The target, a helix-turn-helix domain-containing protein from Bacillota: MQKQRVKTSMSVPEMGKMLGLGKVESYWLVKKNYFKTIQAAGRMRVMLDSFEDWYAGQFHYKKVDGTPPGEKWRHTTMSVPEMADLLGLKSGTAYDLVKRGYFETTLIDRRIRIITSSFEAWYQKQSHYVKISERSNENGIYREA

The starting design, a 79-residue minibinder: QNSQFSEEEYLRLAKELFRWFEEETGGGYDLTGERLSKVFDKAEQMAIENGVPPPDRPDFVNKVMSHFFDLLDEARAQQ

Modelled complex:
Amino acid sequence: MQKQRVKTSMSVPEMGKMLGLGKVESYWLVKKNYFKTIQAAGRMRVMLDSFEDWYAGQFHYKKVDGTPPGEKWRHTTMSVPEMADLLGLKSGTAYDLVKRGYFETTLIDRRIRIITSSFEAWYQKQSHYVKISERSNENGIYREA
Amino acid sequence: QNSQFSEEEYLRLAKELFRWFEEETGGGYDLTGERLSKVFDKAEQMAIENGVPPPDRPDFVNKVMSHFFDLLDEARAQQ
Repeated sequence: MQKQRVKTSMSVPEMGKMLGLGKVESYWLVKKNYFKTIQAAGRMRVMLDSFEDWYAGQFHYKKVDGTPPGEKWRHTTMSVPEMADLLGLKSGTAYDLVKRGYFETTLIDRRIRIITSSFEAWYQKQSHYVKISERSNENGIYREA
Repeated sequence: QNSQFSEEEYLRLAKELFRWFEEETGGGYDLTGERLSKVFDKAEQMAIENGVPPPDRPDFVNKVMSHFFDLLDEARAQQ
């Protein structure tokens, strides 16, 4: 009789359902060795702790339940759209700002992530852009350079 | 460039892959990480041997592997 109080693993099909993947795509992901698997009773099992650690560090795969990927990066980086929202910029302007190289970025799963500390250091030294939250008597009007 | 293989042809290739897998594992149907990697690599090699151009190989491999996993599931259910 199996006593299952805390689930520690899942089958490959269960992982696939969680990520919205077909059977082949699920096994392809397992083949990448991003997370630990074990063999139990002749079946491959995905170790949940290892899987969740991997999920928190990547942005490509997305759980169908809406749980955000990449959580380990959300405290030290931000996306270009997030920076755009922070400064009240149009998308094209935000990407142009990144291209100018004023602050550090990195690529995580082929997505641009702005290094938050580098951005803040640059922000303190410039006077052209103003964060939405710092505008006096704000009514949604941005200040453009 | 389109792959010109029918579902019947993909099934035939998957059966060939499954026989290779049985030989490779000595008749073991357990799917380890090592075996998983080897069978995907073999399916890629089959794409090359069948003249599948590089941009079409992912689709070829996916279709063969779909049938392969079905065959593997069936074999394990009969044990």

The site on the target has a helical face, where Val24, Tyr27, Trp28 and Val30 lie between Lys23 and Lys31, and a neighboring stretch of strands and loop from Thr37 to Met44. The binder meets it with its second and third helices and a loop.

All structures and outcomes here are computed predictions, with no binding measured. Each mutant is built on, and compared with, the baseline: the best binder so far.

## Mutant 1: M65K, S66L

Binder Met65 rests on target Val24, which Ser66 only grazes. Keep or toss?

Result: Toss; predicted binding worsens. The binder has no reliable placement, perhaps because lysine brings charge to a nonpolar contact.

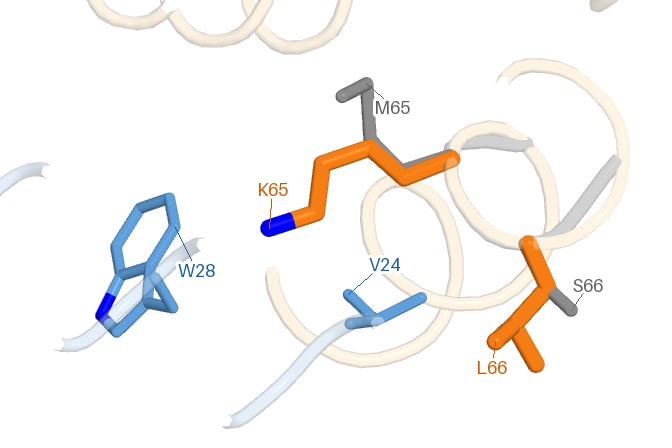
M65K and S66L overlaid on the baseline pose near target Val24 and Trp28, with old side chains gray, new ones orange and target residues blue. Throughout, dashed lines are the polar contacts of just the one model drawn; the text counts only contacts that most of the models share.

## Mutant 2: D30I, G33S

In the binder's loop, Asp30 hydrogen-bonds to target Gln39 and touches Gly42, while Gly33 in helix 2 brushes target Met44. Stronger binder, weaker binder, or no change?

Result: A far stronger predicted binder, and the new baseline. Ile30 lies against target Gln39, Ser33 hydrogen-bonds to target Thr37, and binder Leu31 gains a backbone hydrogen bond to Gln39. Together, these probably secure the binder against the strands.

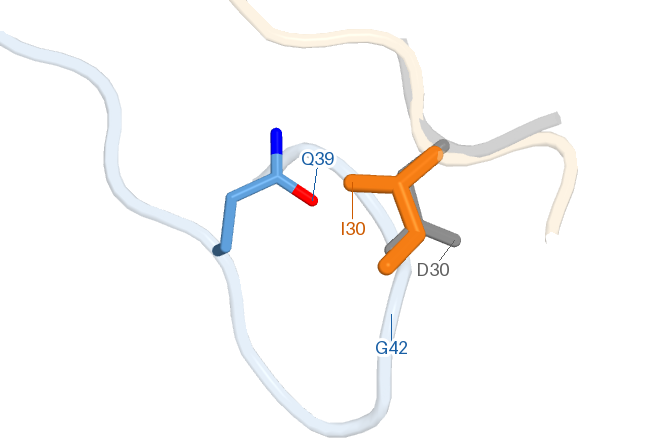
D30I beside target Gln39 and Gly42.

## Mutant 3: S66Y, F69N

In binder helix 3, Ser66 grazes target Val24, and Phe69 covers target Lys23, Val24 and Tyr27. Should these substitutions be avoided?

Result: Yes, predicted binding drops sharply. No dependable complex emerges. Small, polar asparagine likely cannot replace the ring's packing, and tyrosine may add crowding.

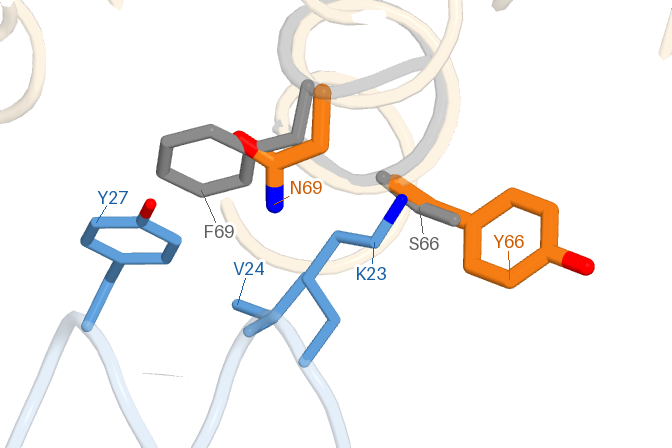
S66Y and F69N overlaid near target Lys23, Val24 and Tyr27.

## Mutant 4: V61I, R76L

Binder Val61 just reaches target Trp28, and Arg76 leans on the similarly charged target Arg43. Keep or toss?

Result: Either. Predicted binding is about the same, so the baseline stays. Ile61 packs against Trp28, and Leu76 touches Arg43 without the repulsion. The contacts don't explain why this brings no gain.

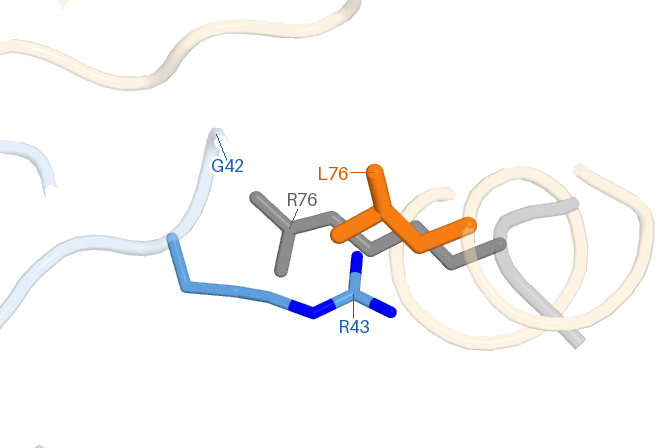
R76L beside target Gly42 and Arg43.

## Mutant 5: I30M, M65F, R76K

Binder Ile30, Met65 and Arg76 touch target Gln39, Val24 and Arg43, respectively. Which bin: stronger, weaker, or unchanged?

Result: Much weaker, by prediction. The binder's position becomes uncertain. Phenylalanine may be too bulky or methionine too flexible, but the effects cannot be separated.

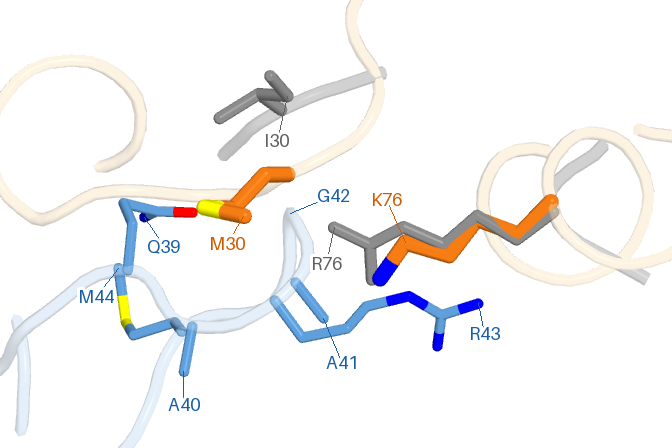
R76K and I30M overlaid near target Gln39 through Met44.

## Mutant 6: L36W, D41E, D73T

Binder Leu36 nestles among target Tyr27, Val30 and Lys31. Binder Asp41 skims that lysine, and Asp73 forms a salt bridge with target Lys23. Is this a set to avoid?

Result: Yes, modelled binding falls steeply, with no trustworthy arrangement of the pair. Tryptophan may overfill leucine's space, and threonine cannot form a salt bridge.

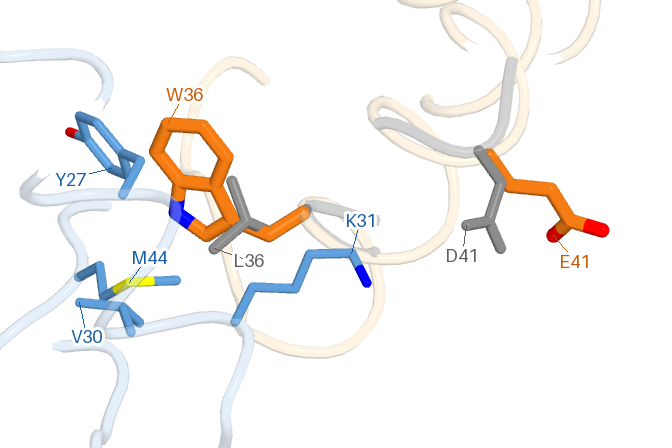
L36W and D41E overlaid near target Tyr27, Val30 and Lys31.

## Mutant 7: I30T, L36F

Binder Ile30 meets target Gln39, and Leu36 meets target Tyr27, Val30 and Lys31. Keep or toss?

Result: Toss; expected binding is far worse, and the docking is uncertain. A rigid ring may fit poorly at binder position 36, though threonine also offers Gln39 less nonpolar surface.

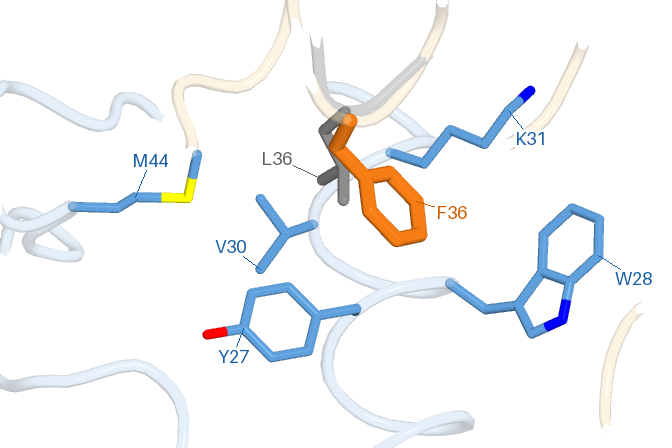
L36F overlaid near target Tyr27, Val30 and Lys31.

## Mutant 8: L31I, F69W

Binder Leu31 and Phe69 both press on target Tyr27. Leu31 also makes its backbone bond to target Gln39, and Phe69 covers target Lys23 and Val24. Stronger, weaker, or no change?

Result: A far weaker predicted binder, with no convincing placement. Both substitutions stay hydrophobic, which suggests that shape matters around Tyr27.

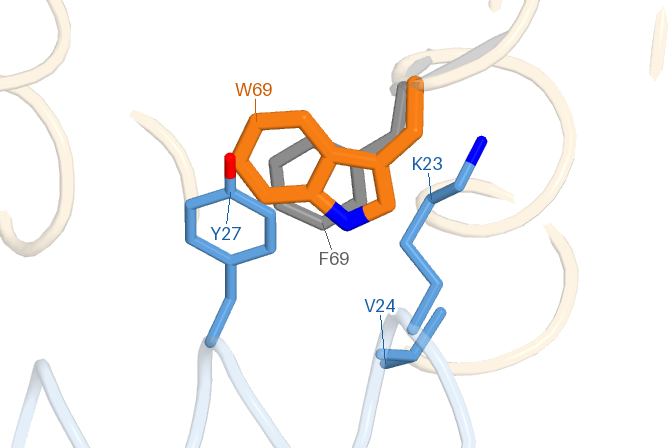
F69W overlaid near target Lys23, Val24 and Tyr27.

## Mutant 9: L36K, F40R

Binder Leu36 touches target Tyr27, Val30 and Lys31. One turn along, Phe40 spans target Val24, Tyr27, Trp28 and Lys31. Should this pair be avoided?

Result: Yes, computed binding plunges, leaving no reliable complex. Two positive charges probably sit badly on a largely nonpolar patch beside target Lys31.

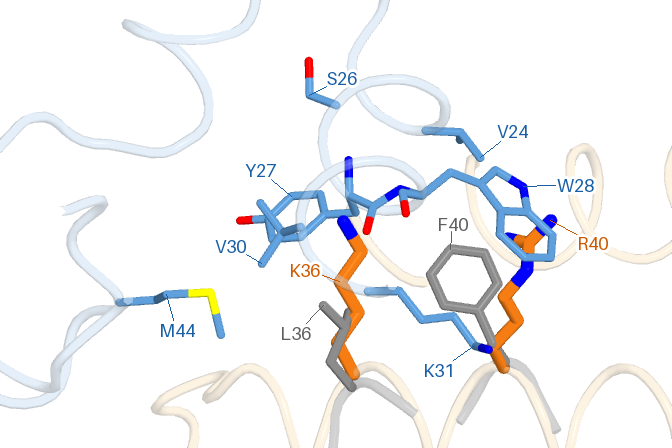
L36K and F40R overlaid near target Tyr27, Trp28 and Lys31.

## Mutant 10: S33Q, F69L

Binder Ser33 hydrogen-bonds to target Thr37, while Phe69 lies across target Lys23, Val24 and Tyr27. Keep or toss?

Result: Keep; predicted binding improves, making this the baseline. Gln33 hydrogen-bonds to the backbone of target Val30 and Lys31 and rests against target Val30 and Asn33. Leu69 retains phenylalanine's partners. Glutamine's longer reach plausibly helps, though neither substitution is tested alone.

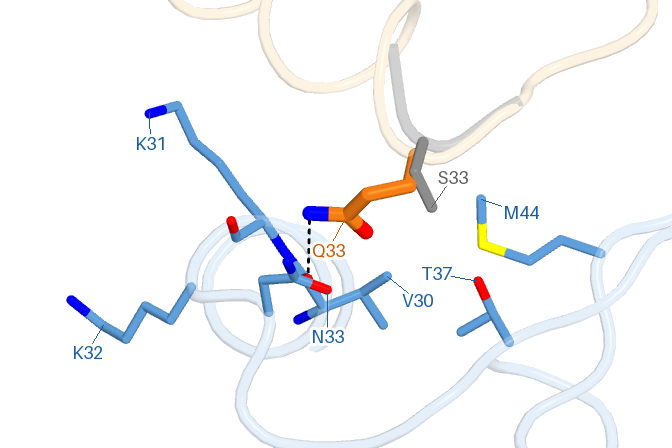
S33Q beside target Val30, Lys31, Asn33 and Thr37.

## Mutant 11: Q33K, L69F

Binder Gln33 holds the target backbone at Val30 and Lys31, and Leu69 contacts target Lys23, Val24 and Tyr27. Which bin: stronger, weaker, or unchanged?

Result: Far weaker in the prediction. The binder shifts, Lys33 finds no lasting partner, and Phe69 retains only Tyr27. Binder Ile30 and Thr32 leave target Gln39, and Asp41 loses a salt bridge to target Lys31. Losing glutamine's hydrogen bonds may loosen the whole interface.

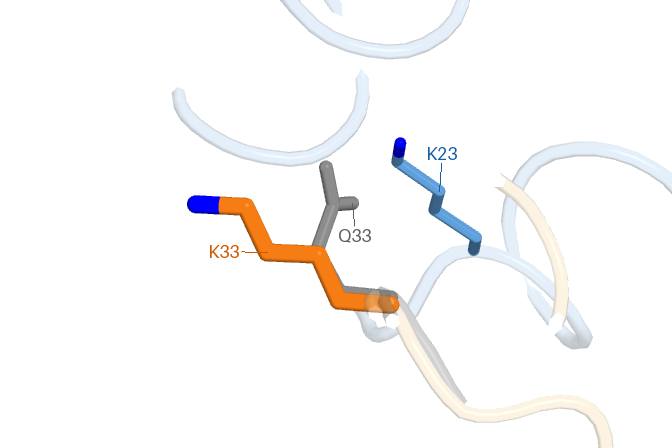
Q33K, with the old binder overlaid on the new pose and target Lys23 drawn.

## Mutant 12: L36M, L69F

Binder Leu36 sits against target Tyr27, Val30 and Lys31, and Leu69 against target Lys23, Val24 and Tyr27. Should these substitutions be avoided?

Result: Yes, predicted binding drops heavily. Both positions keep their partners, and Met36 adds target Met44. However, binder Gln33 trades its bond to target Lys31 for one to Thr37 and stops packing against Val30, while binder Ile30 leaves target Gln39. The longer methionine may displace its neighbors.

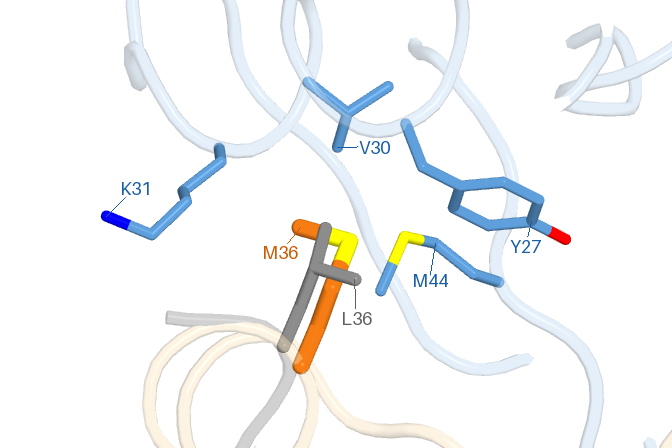
L36M beside target Tyr27, Val30, Lys31 and Met44.

## Mutant 13: I30D, R76Q

Binder Ile30 rests on target Gln39, and Arg76 on target Arg43. Keep or toss?

Result: Toss; modelled binding worsens. Asp30 touches target Gly42 instead of Gln39, while Gln76 still meets Arg43. Since removing Arg76's charge accompanies a neutral outcome in mutant 4, losing isoleucine is the likelier cause.

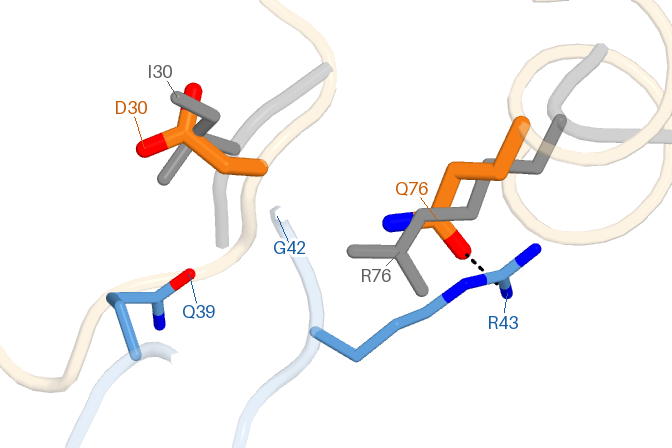
R76Q and I30D beside target Gln39, Gly42 and Arg43.

## Mutant 14: L36T, P58H, L69F

Binder Leu36 contacts target Tyr27, Val30 and Lys31, and Leu69 contacts target Lys23, Val24 and Tyr27. Pro58, in binder helix 3, has no consistent partner. Stronger, weaker, or no change?

Result: A stronger predicted binder, and the new baseline. Thr36 and Phe69 preserve those contacts, and His58 reaches target Trp28. The added ring contact may help, as may compact threonine, but the credit cannot be divided. Phe69's presence here suggests it does not by itself explain mutants 11 and 12.

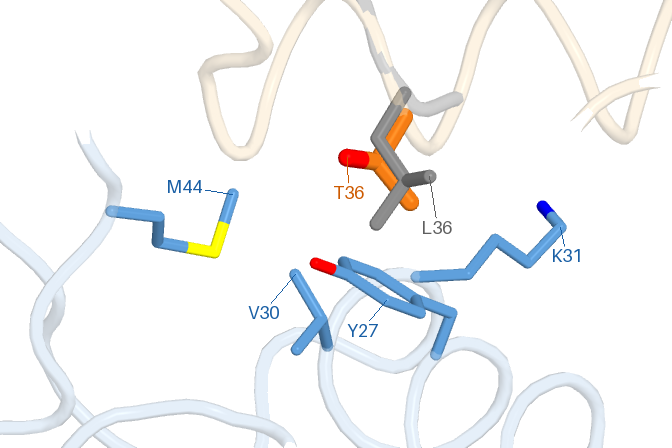
L36T beside target Tyr27, Val30 and Lys31.

## Mutant 15: R12E, H58K, S66G

Arg12 in binder helix 1 makes no lasting target contact, His58 lies on target Trp28, and Ser66 grazes target Val24. Is this a set to avoid?

Result: Yes, expected binding falls sharply. The binder moves, Lys58 loses Trp28, and Thr36 leaves target Lys31. Glu12 stays unengaged and Gly66 still grazes Val24. The missing ring may matter, and glycine may destabilize the helix.

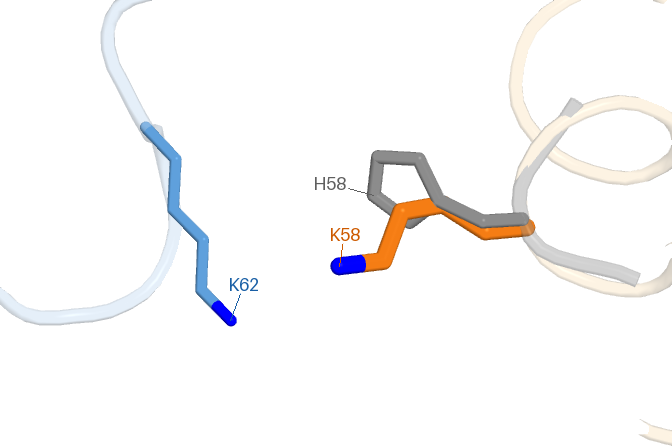
H58K, with the old binder overlaid on the new pose and target Lys62 drawn.

## Mutant 16: I30A, F40L, N62D

Binder Ile30 touches target Gln39, and Phe40 spans target Val24, Tyr27, Trp28 and Lys31. Binder Asn62 meets Val24 and hydrogen-bonds to Trp28. Keep or toss?

Result: Toss; predicted binding is much worse, with no dependable docking. The smaller side chains probably leave gaps, while aspartate brings charge to a nonpolar surface.

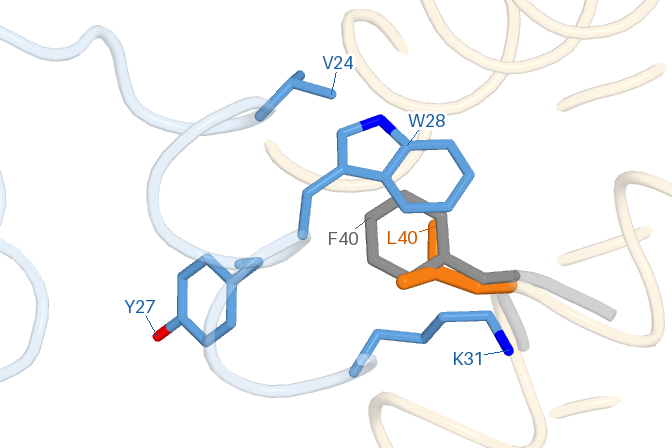
F40L overlaid near target Val24, Tyr27, Trp28 and Lys31.

## Mutant 17: Q33V, F69M

Binder Gln33 bonds to the backbone of target Val30 and Lys31, and Phe69 covers target Lys23, Val24 and Tyr27. Which bin: stronger, weaker, or unchanged?

Result: Far weaker, as modelled. Val33 only skims the target, and Met69 loses Val24. Binder Thr36 leaves target Val30 and Lys31, and Arg76 leaves target Arg43, although binder Ile30 and Ser37 pick up target Gly42 and Lys31, respectively. Valine's side chain cannot hydrogen-bond, which likely contributes.

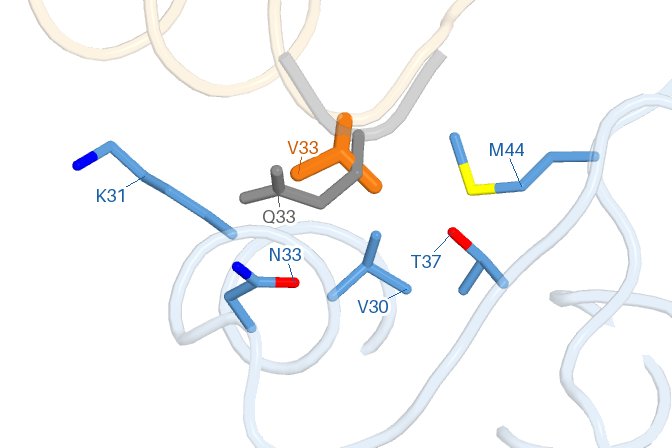
Q33V beside target Val30, Lys31, Asn33 and Thr37.

## Mutant 18: T32I, F40W

Thr32 in the binder's loop touches target Gln39, and Phe40 sits among target Val24, Tyr27, Trp28 and Lys31. Should this pair be avoided?

Result: Yes, predicted binding drops steeply, and the binder cannot be placed reliably. Tryptophan may be too large here, though the loop substitution could share the blame.

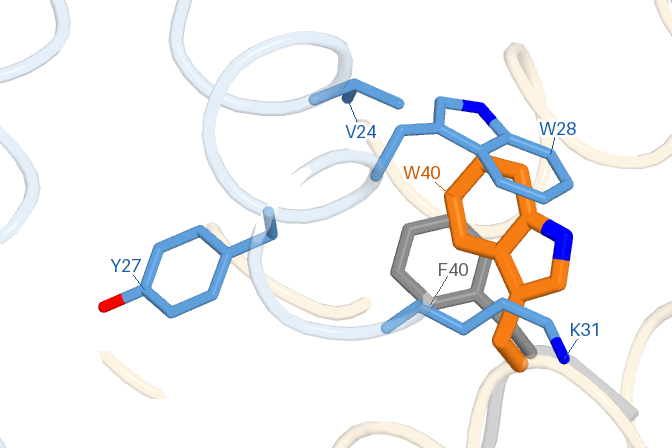
F40W overlaid near target Val24, Tyr27, Trp28 and Lys31.

## What this target wants

The best design is mutant 14, which carries D30I, G33Q, L36T and P58H and is predicted to bind far better than the start, with a confidently modelled interface.

Its sequence: QNSQFSEEEYLRLAKELFRWFEEETGGGYILTQERTSKVFDKAEQMAIENGVPPPDRHDFVNKVMSHFFDLLDEARAQQ

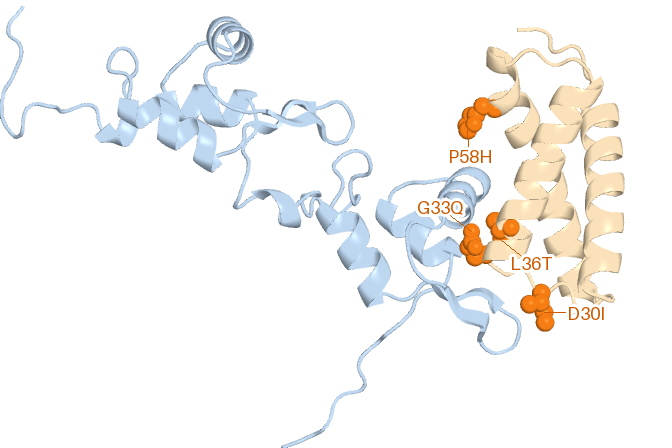
The final complex, with the target pale blue, the binder pale orange and side chains that differ from the start as orange spheres.

Every mutant combines substitutions, so preferences at single positions are inferences. On the target's helical face, the predictions favor closely fitted packing from the binder: phenylalanine at 40, phenylalanine or leucine at 69, methionine at 65, and threonine or leucine at 36. Binder His58, Val61 and Asn62 gather around target Trp28.

At the edges, they favor glutamine at binder position 33, bonding to the target's backbone, and isoleucine at 30, which joins Leu31 and Thr32 against target Gln39. Binder Asp41 and Asp73 pair with target Lys31 and Lys23, while position 76 appears not to need its charge.

The predictions argue against adding charge to the nonpolar center, placing longer or aromatic side chains at binder position 36, using tryptophan at 40 or 69, and giving up Ile30's packing or Gln33's hydrogen bonds.